# Minibinder replacements against a CheY receiver domain

The target was the response regulator receiver domain protein (CheY) from Pararhodospirillum photometricum.

Target sequence: MHRSTLTLPLCLEALMAQILLVDDVRLVRATLAKFLASVGHEVAQTDSVAAALNHVESHPVHLVITDLWMPEADGRTLIRTLAQRRPRLPVIAITGGSPGITETDSLEVALAAGAVSVLMKPVTRQDLLGAVDQALCSVRESAAR

Starting minibinder: MKRILKKLYINLKAGVEWYKKDKEAMLEHSKGLPEYVEEVLEKISEEDREELKEMLKKYKEYFENGEPEKALEVVKEFYEKMKNR

Backbone model:
């Protein structure tokens, strides 16, 4: 289904979104949050699956960005749960792999869980902002129906 | 304690990875590092604090001299040493 003509000007104009960033490595998370805020997004930060789910239930969220392999939390669980509860909420996964799991396997796992795209560490500012713009554009095309 | 040192390792590794791929990200990340390091130092033993400070001094020197591979090696050696305690 093709709605690109009606939504292209809206996507180009509406850059601000409310983004939830989930990563239990605080300083890395803060760096990425700063990049998102630098272009006008409002960024909430959480460090666990439970906190992320509570936030999504309590606040407007247009996009979730989550680390896939957190030391104390499983980003796959978050992605899968959101895919079931909030199917129109895009989720971007971040991964650098995990011991015993290749980067290719991590990509496949994130997409199978329901992520709309996957960013490989180190996540550059350009790749982060590009993935965010693409995800938000897809949501707004759907919402314009 | 193992979790706090693992997170420190991941943070320092991110700085090295960004050095190669995105210097703006590396610089932004480094701004928060002093305060984060102080938090880690408060939560570990005095014996471990001296080793952490020595590692961070070497990390900073290698990083500033444009030798990120050596900076990462210093962090890995520290983490492996602490993991086995």
């Amino acid at each position: 289904m093709h709605r690109s003509t009606l939504t292209l000007p809206l996507c180009l104009e509406a850059l601000m979104a409310q983004i939830l960033l989930v990563d239990d490595v605080r300083l890395v998370r803060a760096t990425l949050a700063k990049f998102l805020a630098s272009v006008g997004h409002e960024v909430a930060q959480t460090d666990s699956v439970a906190a992320a789910l509570n936030h999504v239930e309590s606040h407007p969220v247009h996009l979730v960005i989550t680390d896939l392999w957190m030391p104390e939390a499983d980003g796959r669980t978050l992605i899968r749960t959101l895919a079931q509860r909030r199917p129109r909420l895009p989720v971007i996964a971040i991964t650098g792999g995990s011991p015993g799991i290749t980067e290719t396997d991590s990509l496949e796992v994130a997409l199978a869980a329901g992520a709309v795209s996957v960013l490989m560490k180190p996540v550059t500012r350009q790749d982060l902002l590009g993935a965010v713009d693409q995800a938000l554009c897809s949501v707004r095309e759907s919402a314009a129906r | 304690m193992k979790r706090i040192l693992k997170k420190l390792y991941i943070n320092l590794k991110a700085g090295v990875e960004w050095y190669k791929k995105d210097k703006e990200a590396m610089l932004e990340h480094s701004k928060g590092l002093p305060e984060y390091v102080e938090e880690v130092l408060e939560k570990i033993s005095e014996e471990d604090r001296e080793e952490l400070k020595e590692m961070l001094k070497k990390y900073k020197e290698y990083f500033e001299n444009g030798e990120p591979e050596k900076a990462l090696e210093v962090v890995k050696e520290f983490y492996e040493k602490m993991k086995n305690r």

All structures and binding outcomes here were computed predictions, and none was measured experimentally.

## Round 1: H29F

His29, on the binder's second helix, rested against target Leu27. Predicted affinity improved after H29F, and this variant became the current lead. Phe29 kept the same partner, and its nonpolar ring probably suited the leucine better than a polar imidazole had.

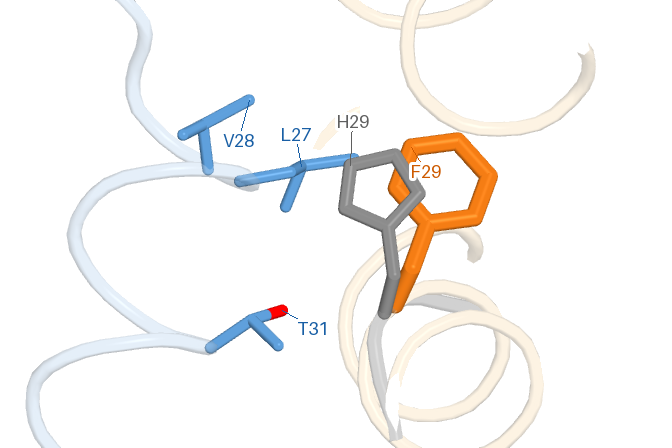
H29F near target Leu27, Val28 and Thr31, with the old side chain in gray, the new one in orange and target residues in blue. Each close-up shows one of several predicted models, with close polar atoms joined by dashes; only those that persist from model to model count as bonds in the text.

## Round 2: K7A

Lys7, on the binder's first helix, had no consistent target contact. Relative to the current lead, K7A was predicted to disfavor complex formation and was dropped. Ala7 found no partner either, so direct contacts did not explain the loss.

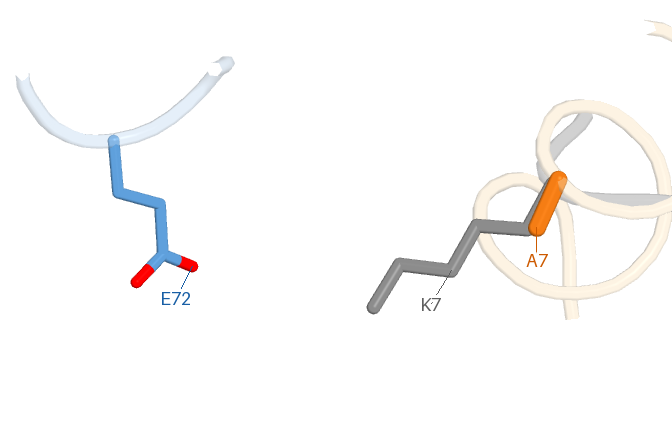
K7A with target Glu72.

## Round 3: E24D/Y36E

On binder helix 2, Glu24 touched target Phe35 and formed a salt bridge with Arg125, while Tyr36 lay against target Arg26 and Leu27. The E24D/Y36E variant was predicted to bind far less tightly than the current lead.

Asp24 held no lasting contact, and Glu36 traded the ring's packing for a salt bridge to target Arg26. Binder Asn11 gained a hydrogen bond to the target's Val28 backbone. Shorter reach at 24 and lost cover for Leu27 were both plausible causes.

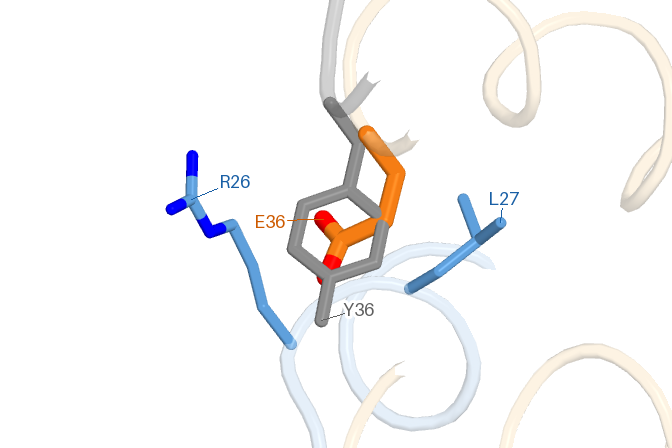
Y36E with target Arg26 and Leu27.

## Round 4: W18F/K21M

Trp18, on binder helix 1, contacted target Val28, Thr31 and Pro122 and hydrogen-bonded to the Val123 backbone. Binder Lys21 also touched Pro122. Computed affinity fell after W18F/K21M, and the pair was discarded.

Met21 still met Pro122, but Phe18 retained only Val28 and Thr31, and binder Glu24 lost its salt bridge to target Arg125. The smaller ring, lacking the indole NH donor, was a likely cause, although neither replacement was tested alone.

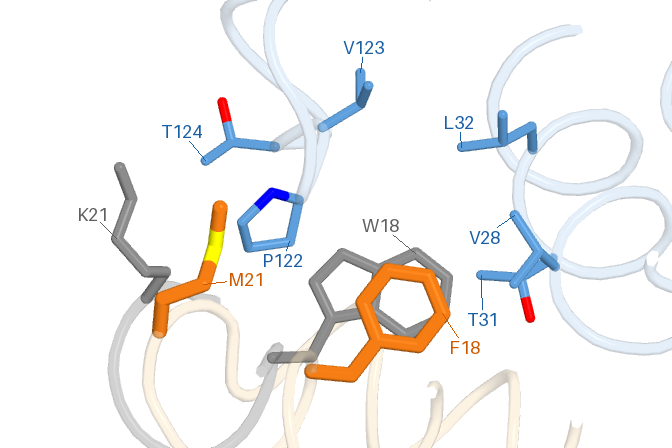
W18F/K21M with target Val28, Thr31, Leu32, Pro122, Val123 and Thr124.

## Round 5: E17D

Glu17, on binder helix 1, sat against target Pro122. In the model, E17D seemed to favor complex formation relative to the current lead, and it was carried forward with H29F. Asp17 preserved the proline contact with a side chain one methylene shorter, leaving no clear structural reason for the gain.

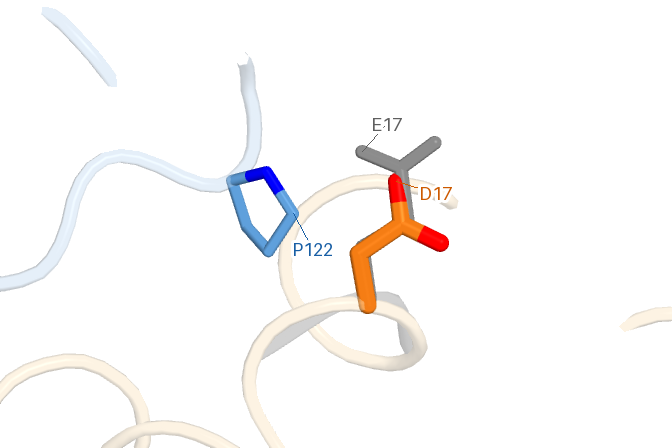
E17D with target Pro122.

## Round 6: I10V/A14E

On binder helix 1, Ile10 contacted target Val25, and Ala14 just grazed target Val28. The I10V/A14E variant was expected to bind less tightly than the current lead and was set aside.

Val10 kept its partner. Glu14 reached target Val25, Val28 and Lys121, forming a salt bridge with the lysine, and binder Trp18 added target Leu32. The cost of removing water from a carboxylate beside two valines may have outweighed these gains, though I10V could also have contributed.

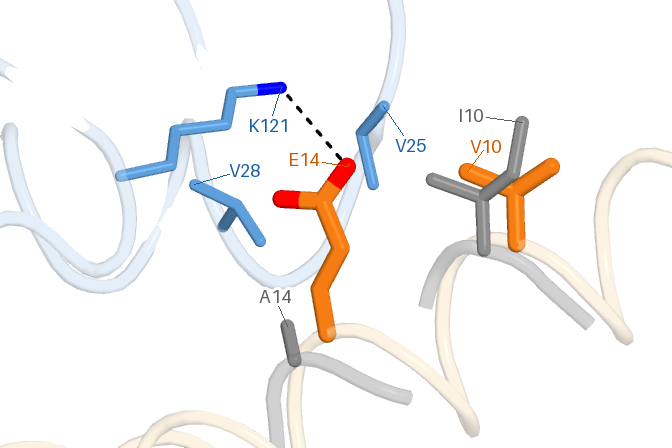
I10V/A14E with target Val25, Val28 and Lys121.

## Round 7: A25S/Y36F

On binder helix 2, Ala25 touched target Phe35, and Tyr36 spanned target Arg26 and Leu27. Predicted affinity dropped sharply after A25S/Y36F, so neither was kept.

Ser25 stayed against Phe35, but Phe36 held only Leu27, and binder Glu24 lost both target Phe35 and Arg125. A hydroxyl may have been unwelcome beside Phe35, or the tyrosine hydroxyl may have helped engage Arg26. The two effects were not separated.

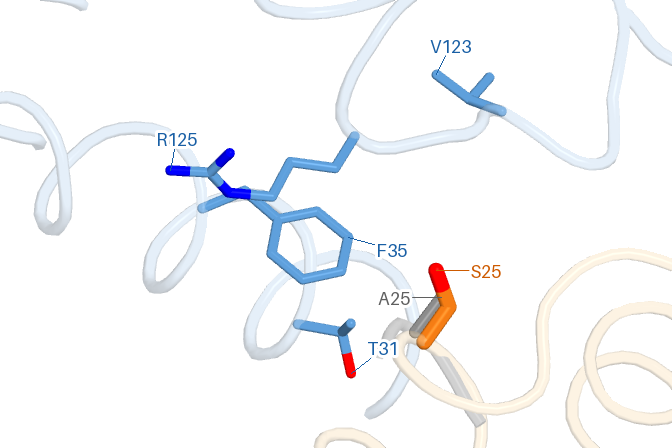
A25S with target Thr31, Phe35, Val123 and Arg125.

## Round 8: K7N

In the current lead, binder Lys7 brushed target Asp24. Relative to that design, K7N was computed to strongly disfavor complex formation.

Asn7 made the same faint contact. Binder Asn11 exchanged a hydrogen bond to the target's Arg26 backbone for one to Val28, and binder Trp18 lost target Pro122. Removing a positive charge near acidic target residues could have hurt both here and in K7A, with asparagine's poorer helix propensity adding to the cost.

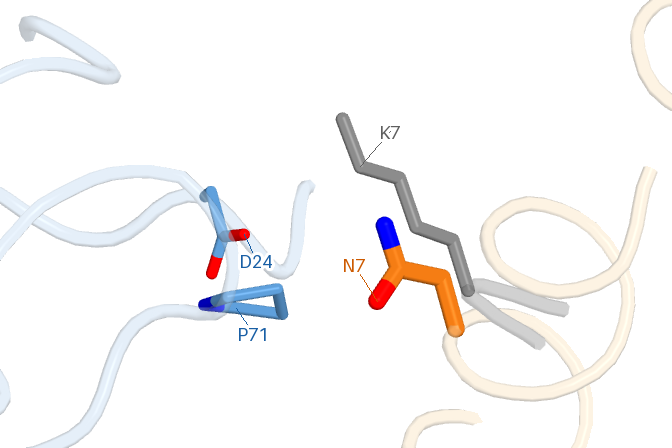
K7N with target Asp24 and Pro71.

## Round 9: A14P

Ala14, within binder helix 1, made only marginal contact with target Val28. The A14P variant was modelled as binding less tightly than the current lead.

Pro14 met Val28 more fully and binder Glu28 gained target Phe35, but binder Asn11 lost target Val25. Proline lacks the backbone NH used in helical hydrogen bonding and probably strained the helix. As in round 6, more contact at this position did not bring a better result.

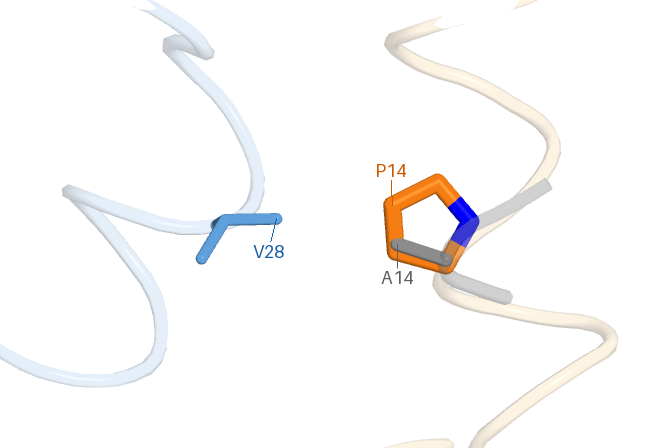
A14P with target Val28.

## Round 10: W18T

Binder Trp18 bridged the target's helical Val28 and Thr31 and its loop residues Pro122 and Val123. Modelled affinity was greatly reduced after W18T, which was rejected. The binder could not be placed reliably on the target, so no new contacts could be described. Threonine was presumably much too small to span this site, consistent with the milder loss in the variant carrying phenylalanine.

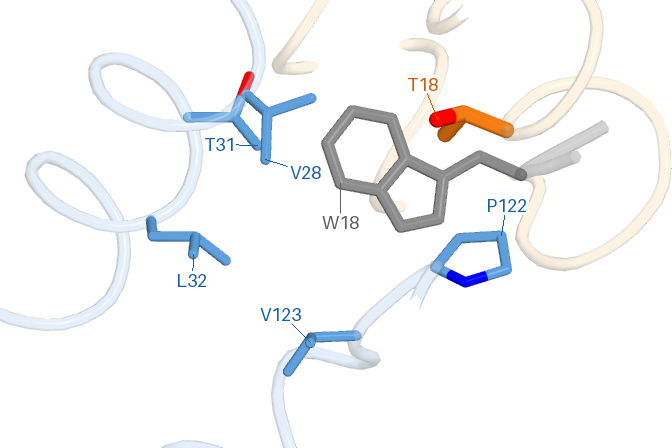
W18T with target Val28, Thr31, Leu32, Pro122 and Val123.

## Round 11: A25Q

The methyl group of binder Ala25 lay against target Phe35. Compared with the current lead, A25Q was predicted to disfavor complex formation by a wide margin.

Gln25 only skimmed target Thr31 and Phe35, and the binder shifted. Its Ile4, Lys6 and Lys7 picked up target Pro71, Ile101 and Asp23, respectively, while its Arg3 lost target Glu72 and its Ile10 and Asn11 left target Val25. Glutamine probably did not fit the space available in the original arrangement.

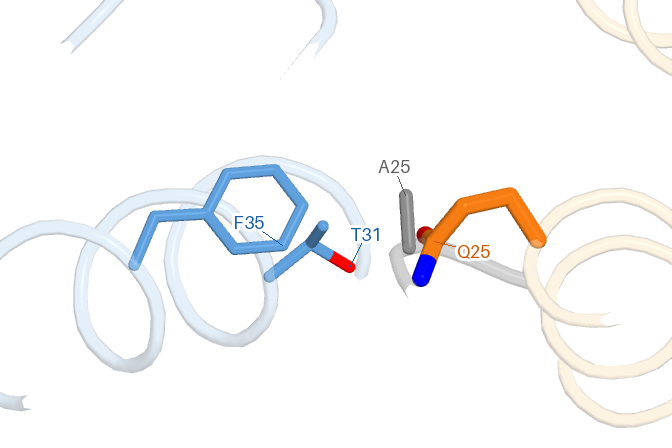
A25Q with target Thr31 and Phe35.

## Round 12: K7V

Binder Lys7 lay at the fringe of the interface, lightly touching target Asp24. The K7V variant was predicted to bind much less tightly than the current lead.

Val7 made glancing contacts with target Asp24, Val25 and Pro71, and binder Asn11 lost its hydrogen bond to the target's Arg26 backbone. Alanine, asparagine and valine all removed the charge. The latter two are also poorer helix formers, which may explain their larger losses.

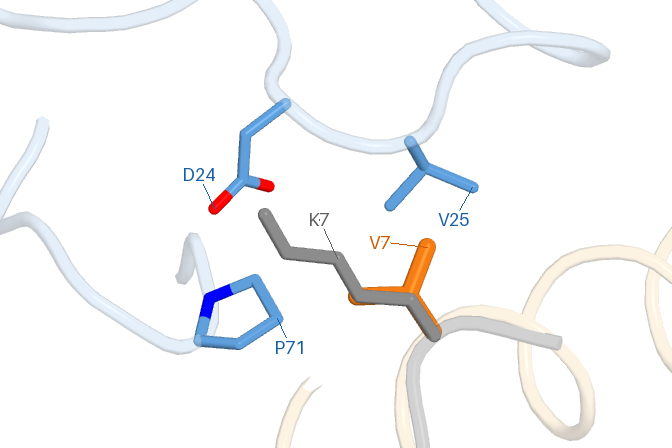
K7V with target Asp24, Val25 and Pro71.

## Round 13: I10V/N11M

Binder Ile10 touched target Val25. Its helix 1 neighbor Asn11 contacted target Val25 and Leu27 and hydrogen-bonded to the backbone of Arg26 and Leu27. Computed affinity fell steeply after I10V/N11M, and the current lead stood.

Val10 still met Val25, while Met11 lay against target Val25, Arg26 and Leu27 without those hydrogen bonds. Nonpolar contact probably could not substitute for the amide's hold on the backbone, although the share due to I10V remained unknown.

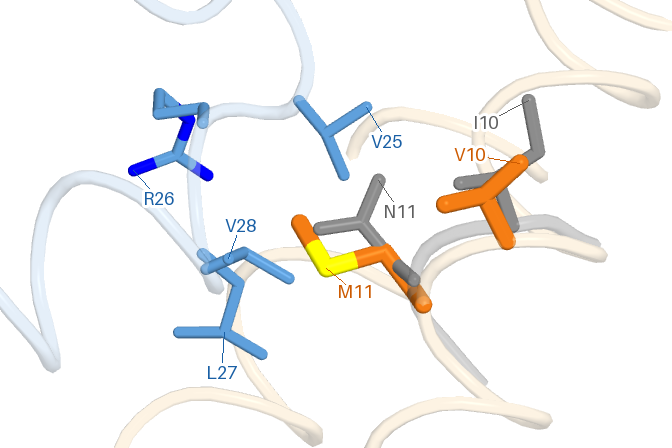
I10V/N11M with target Val25, Arg26, Leu27 and Val28.

## Round 14: E28A

Glu28, on binder helix 2, ran alongside target Thr31 and Lys34. Against the current lead, E28A appeared to disfavor the modelled complex and was not retained. Ala28 reached only Thr31, and binder Lys31 now sat close to target Lys34. Reduced packing and repulsion between the lysines were both likely contributors.

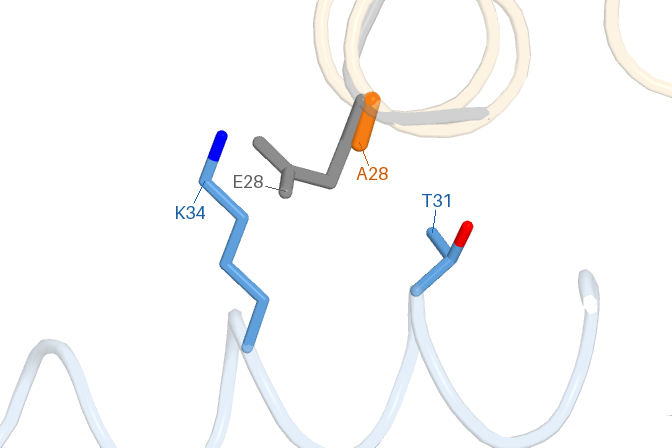
E28A with target Thr31 and Lys34.

## Round 15: I10A/E39D

Binder Ile10 rested on target Val25, and Glu39, on binder helix 2, formed a salt bridge with target Arg26. The I10A/E39D variant was predicted to bind more tightly than the current lead and took its place.

Ala10 and Asp39 preserved both interactions with shorter side chains. Alanine may have steadied the helix, or aspartate may have given up less flexibility on pairing, but neither replacement could be credited individually.

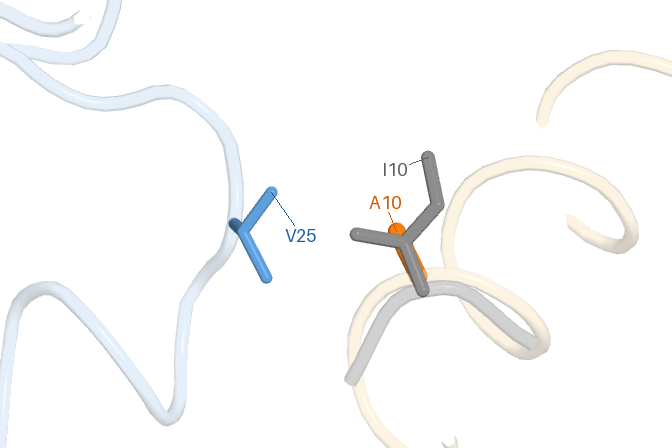
I10A with target Val25.

## Round 16: K76E

Lys76, on binder helix 4, had no regular partner on the target. Predicted affinity was essentially unchanged after K76E, and the current lead kept its lysine. Glu76 also stayed out of contact, so the charge reversal was probably too remote to matter.

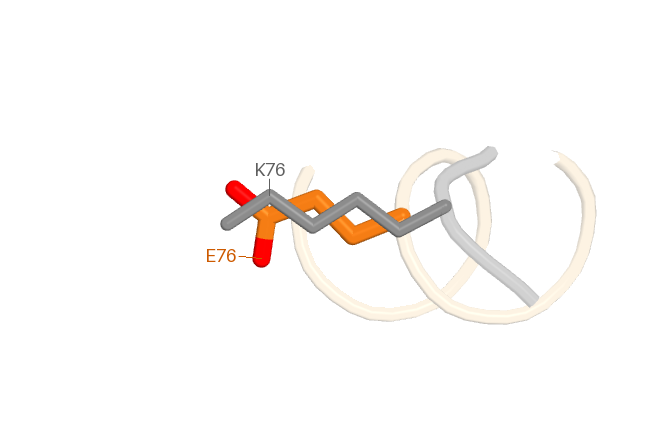
K76E, with no target residue near enough to be drawn.

## Round 17: K6R/E28I

Lys6, on binder helix 1, lacked a stable target contact, while binder Glu28 now touched target Thr31, Lys34 and Phe35. Relative to the current lead, K6R/E28I seemed to leave predicted complex formation about the same and was not adopted.

Arg6 formed a salt bridge with target Glu72, and Ile28 kept the glutamate's partners. Together with E28A, this suggested that bulk mattered more than charge at 28, though opposing effects of the two replacements could have cancelled.

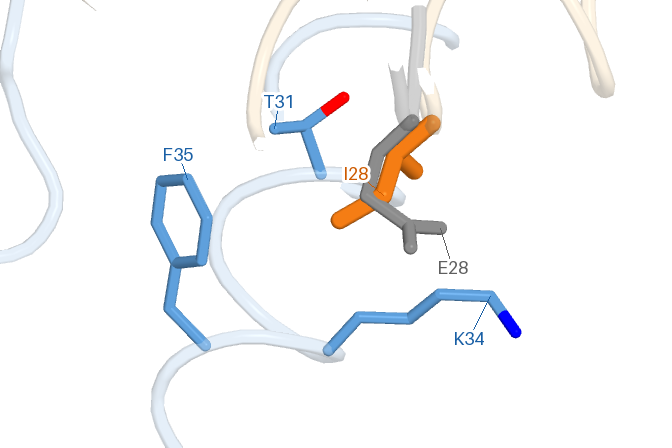
E28I with target Thr31, Lys34 and Phe35.

## Final design: I10A/E17D/H29F/E39D

The best design combined the replacements from rounds 1, 5 and 15. It was predicted to bind far better than the starting minibinder, with a confidently modelled interface.

Final sequence: MKRILKKLYANLKAGVDWYKKDKEAMLEFSKGLPEYVEDVLEKISEEDREELKEMLKKYKEYFENGEPEKALEVVKEFYEKMKNR

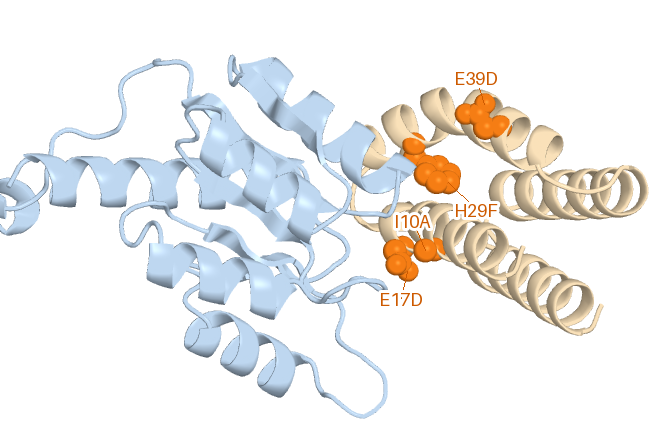
The whole final complex, with the target in pale blue, the binder in pale orange and side chains that differ from the start as orange spheres.

## What the predictions favored

On binder helix 1, the predictions favored tryptophan at 18, spanning target Val28, Thr31 and Pro122 and bonding to the Val123 backbone, and asparagine at 11, bonding to the backbone of target Arg26 and Leu27. Lysine was preferred at 7 despite little direct contact. The best design also had alanines at 10 and 14, Asp17 and Lys21 against target Pro122, and Arg3 paired with target Glu72. Its loop residue Asp22 held target Thr124 and the Arg125 backbone.

On binder helix 2, they favored nonpolar cover for target Leu27 from Phe29, Leu33 and Tyr36, a small alanine at 25 against target Phe35, and a side chain at 28 large enough to reach target Lys34. Acidic residues met the target's arginines, with binder Glu24 facing Arg125 and binder Asp39 facing Arg26.

The predictions argued against shrinking binder Trp18, enlarging Ala25, replacing Lys7 with a neutral residue, putting proline at 14 or trimming 28 to alanine. E24D, Y36E, Y36F, A14E and N11M also warranted caution, though each was seen only in a pair. Every predicted gain came from refitting a side chain against a partner it already had, and no variant that added a salt bridge improved on the current lead.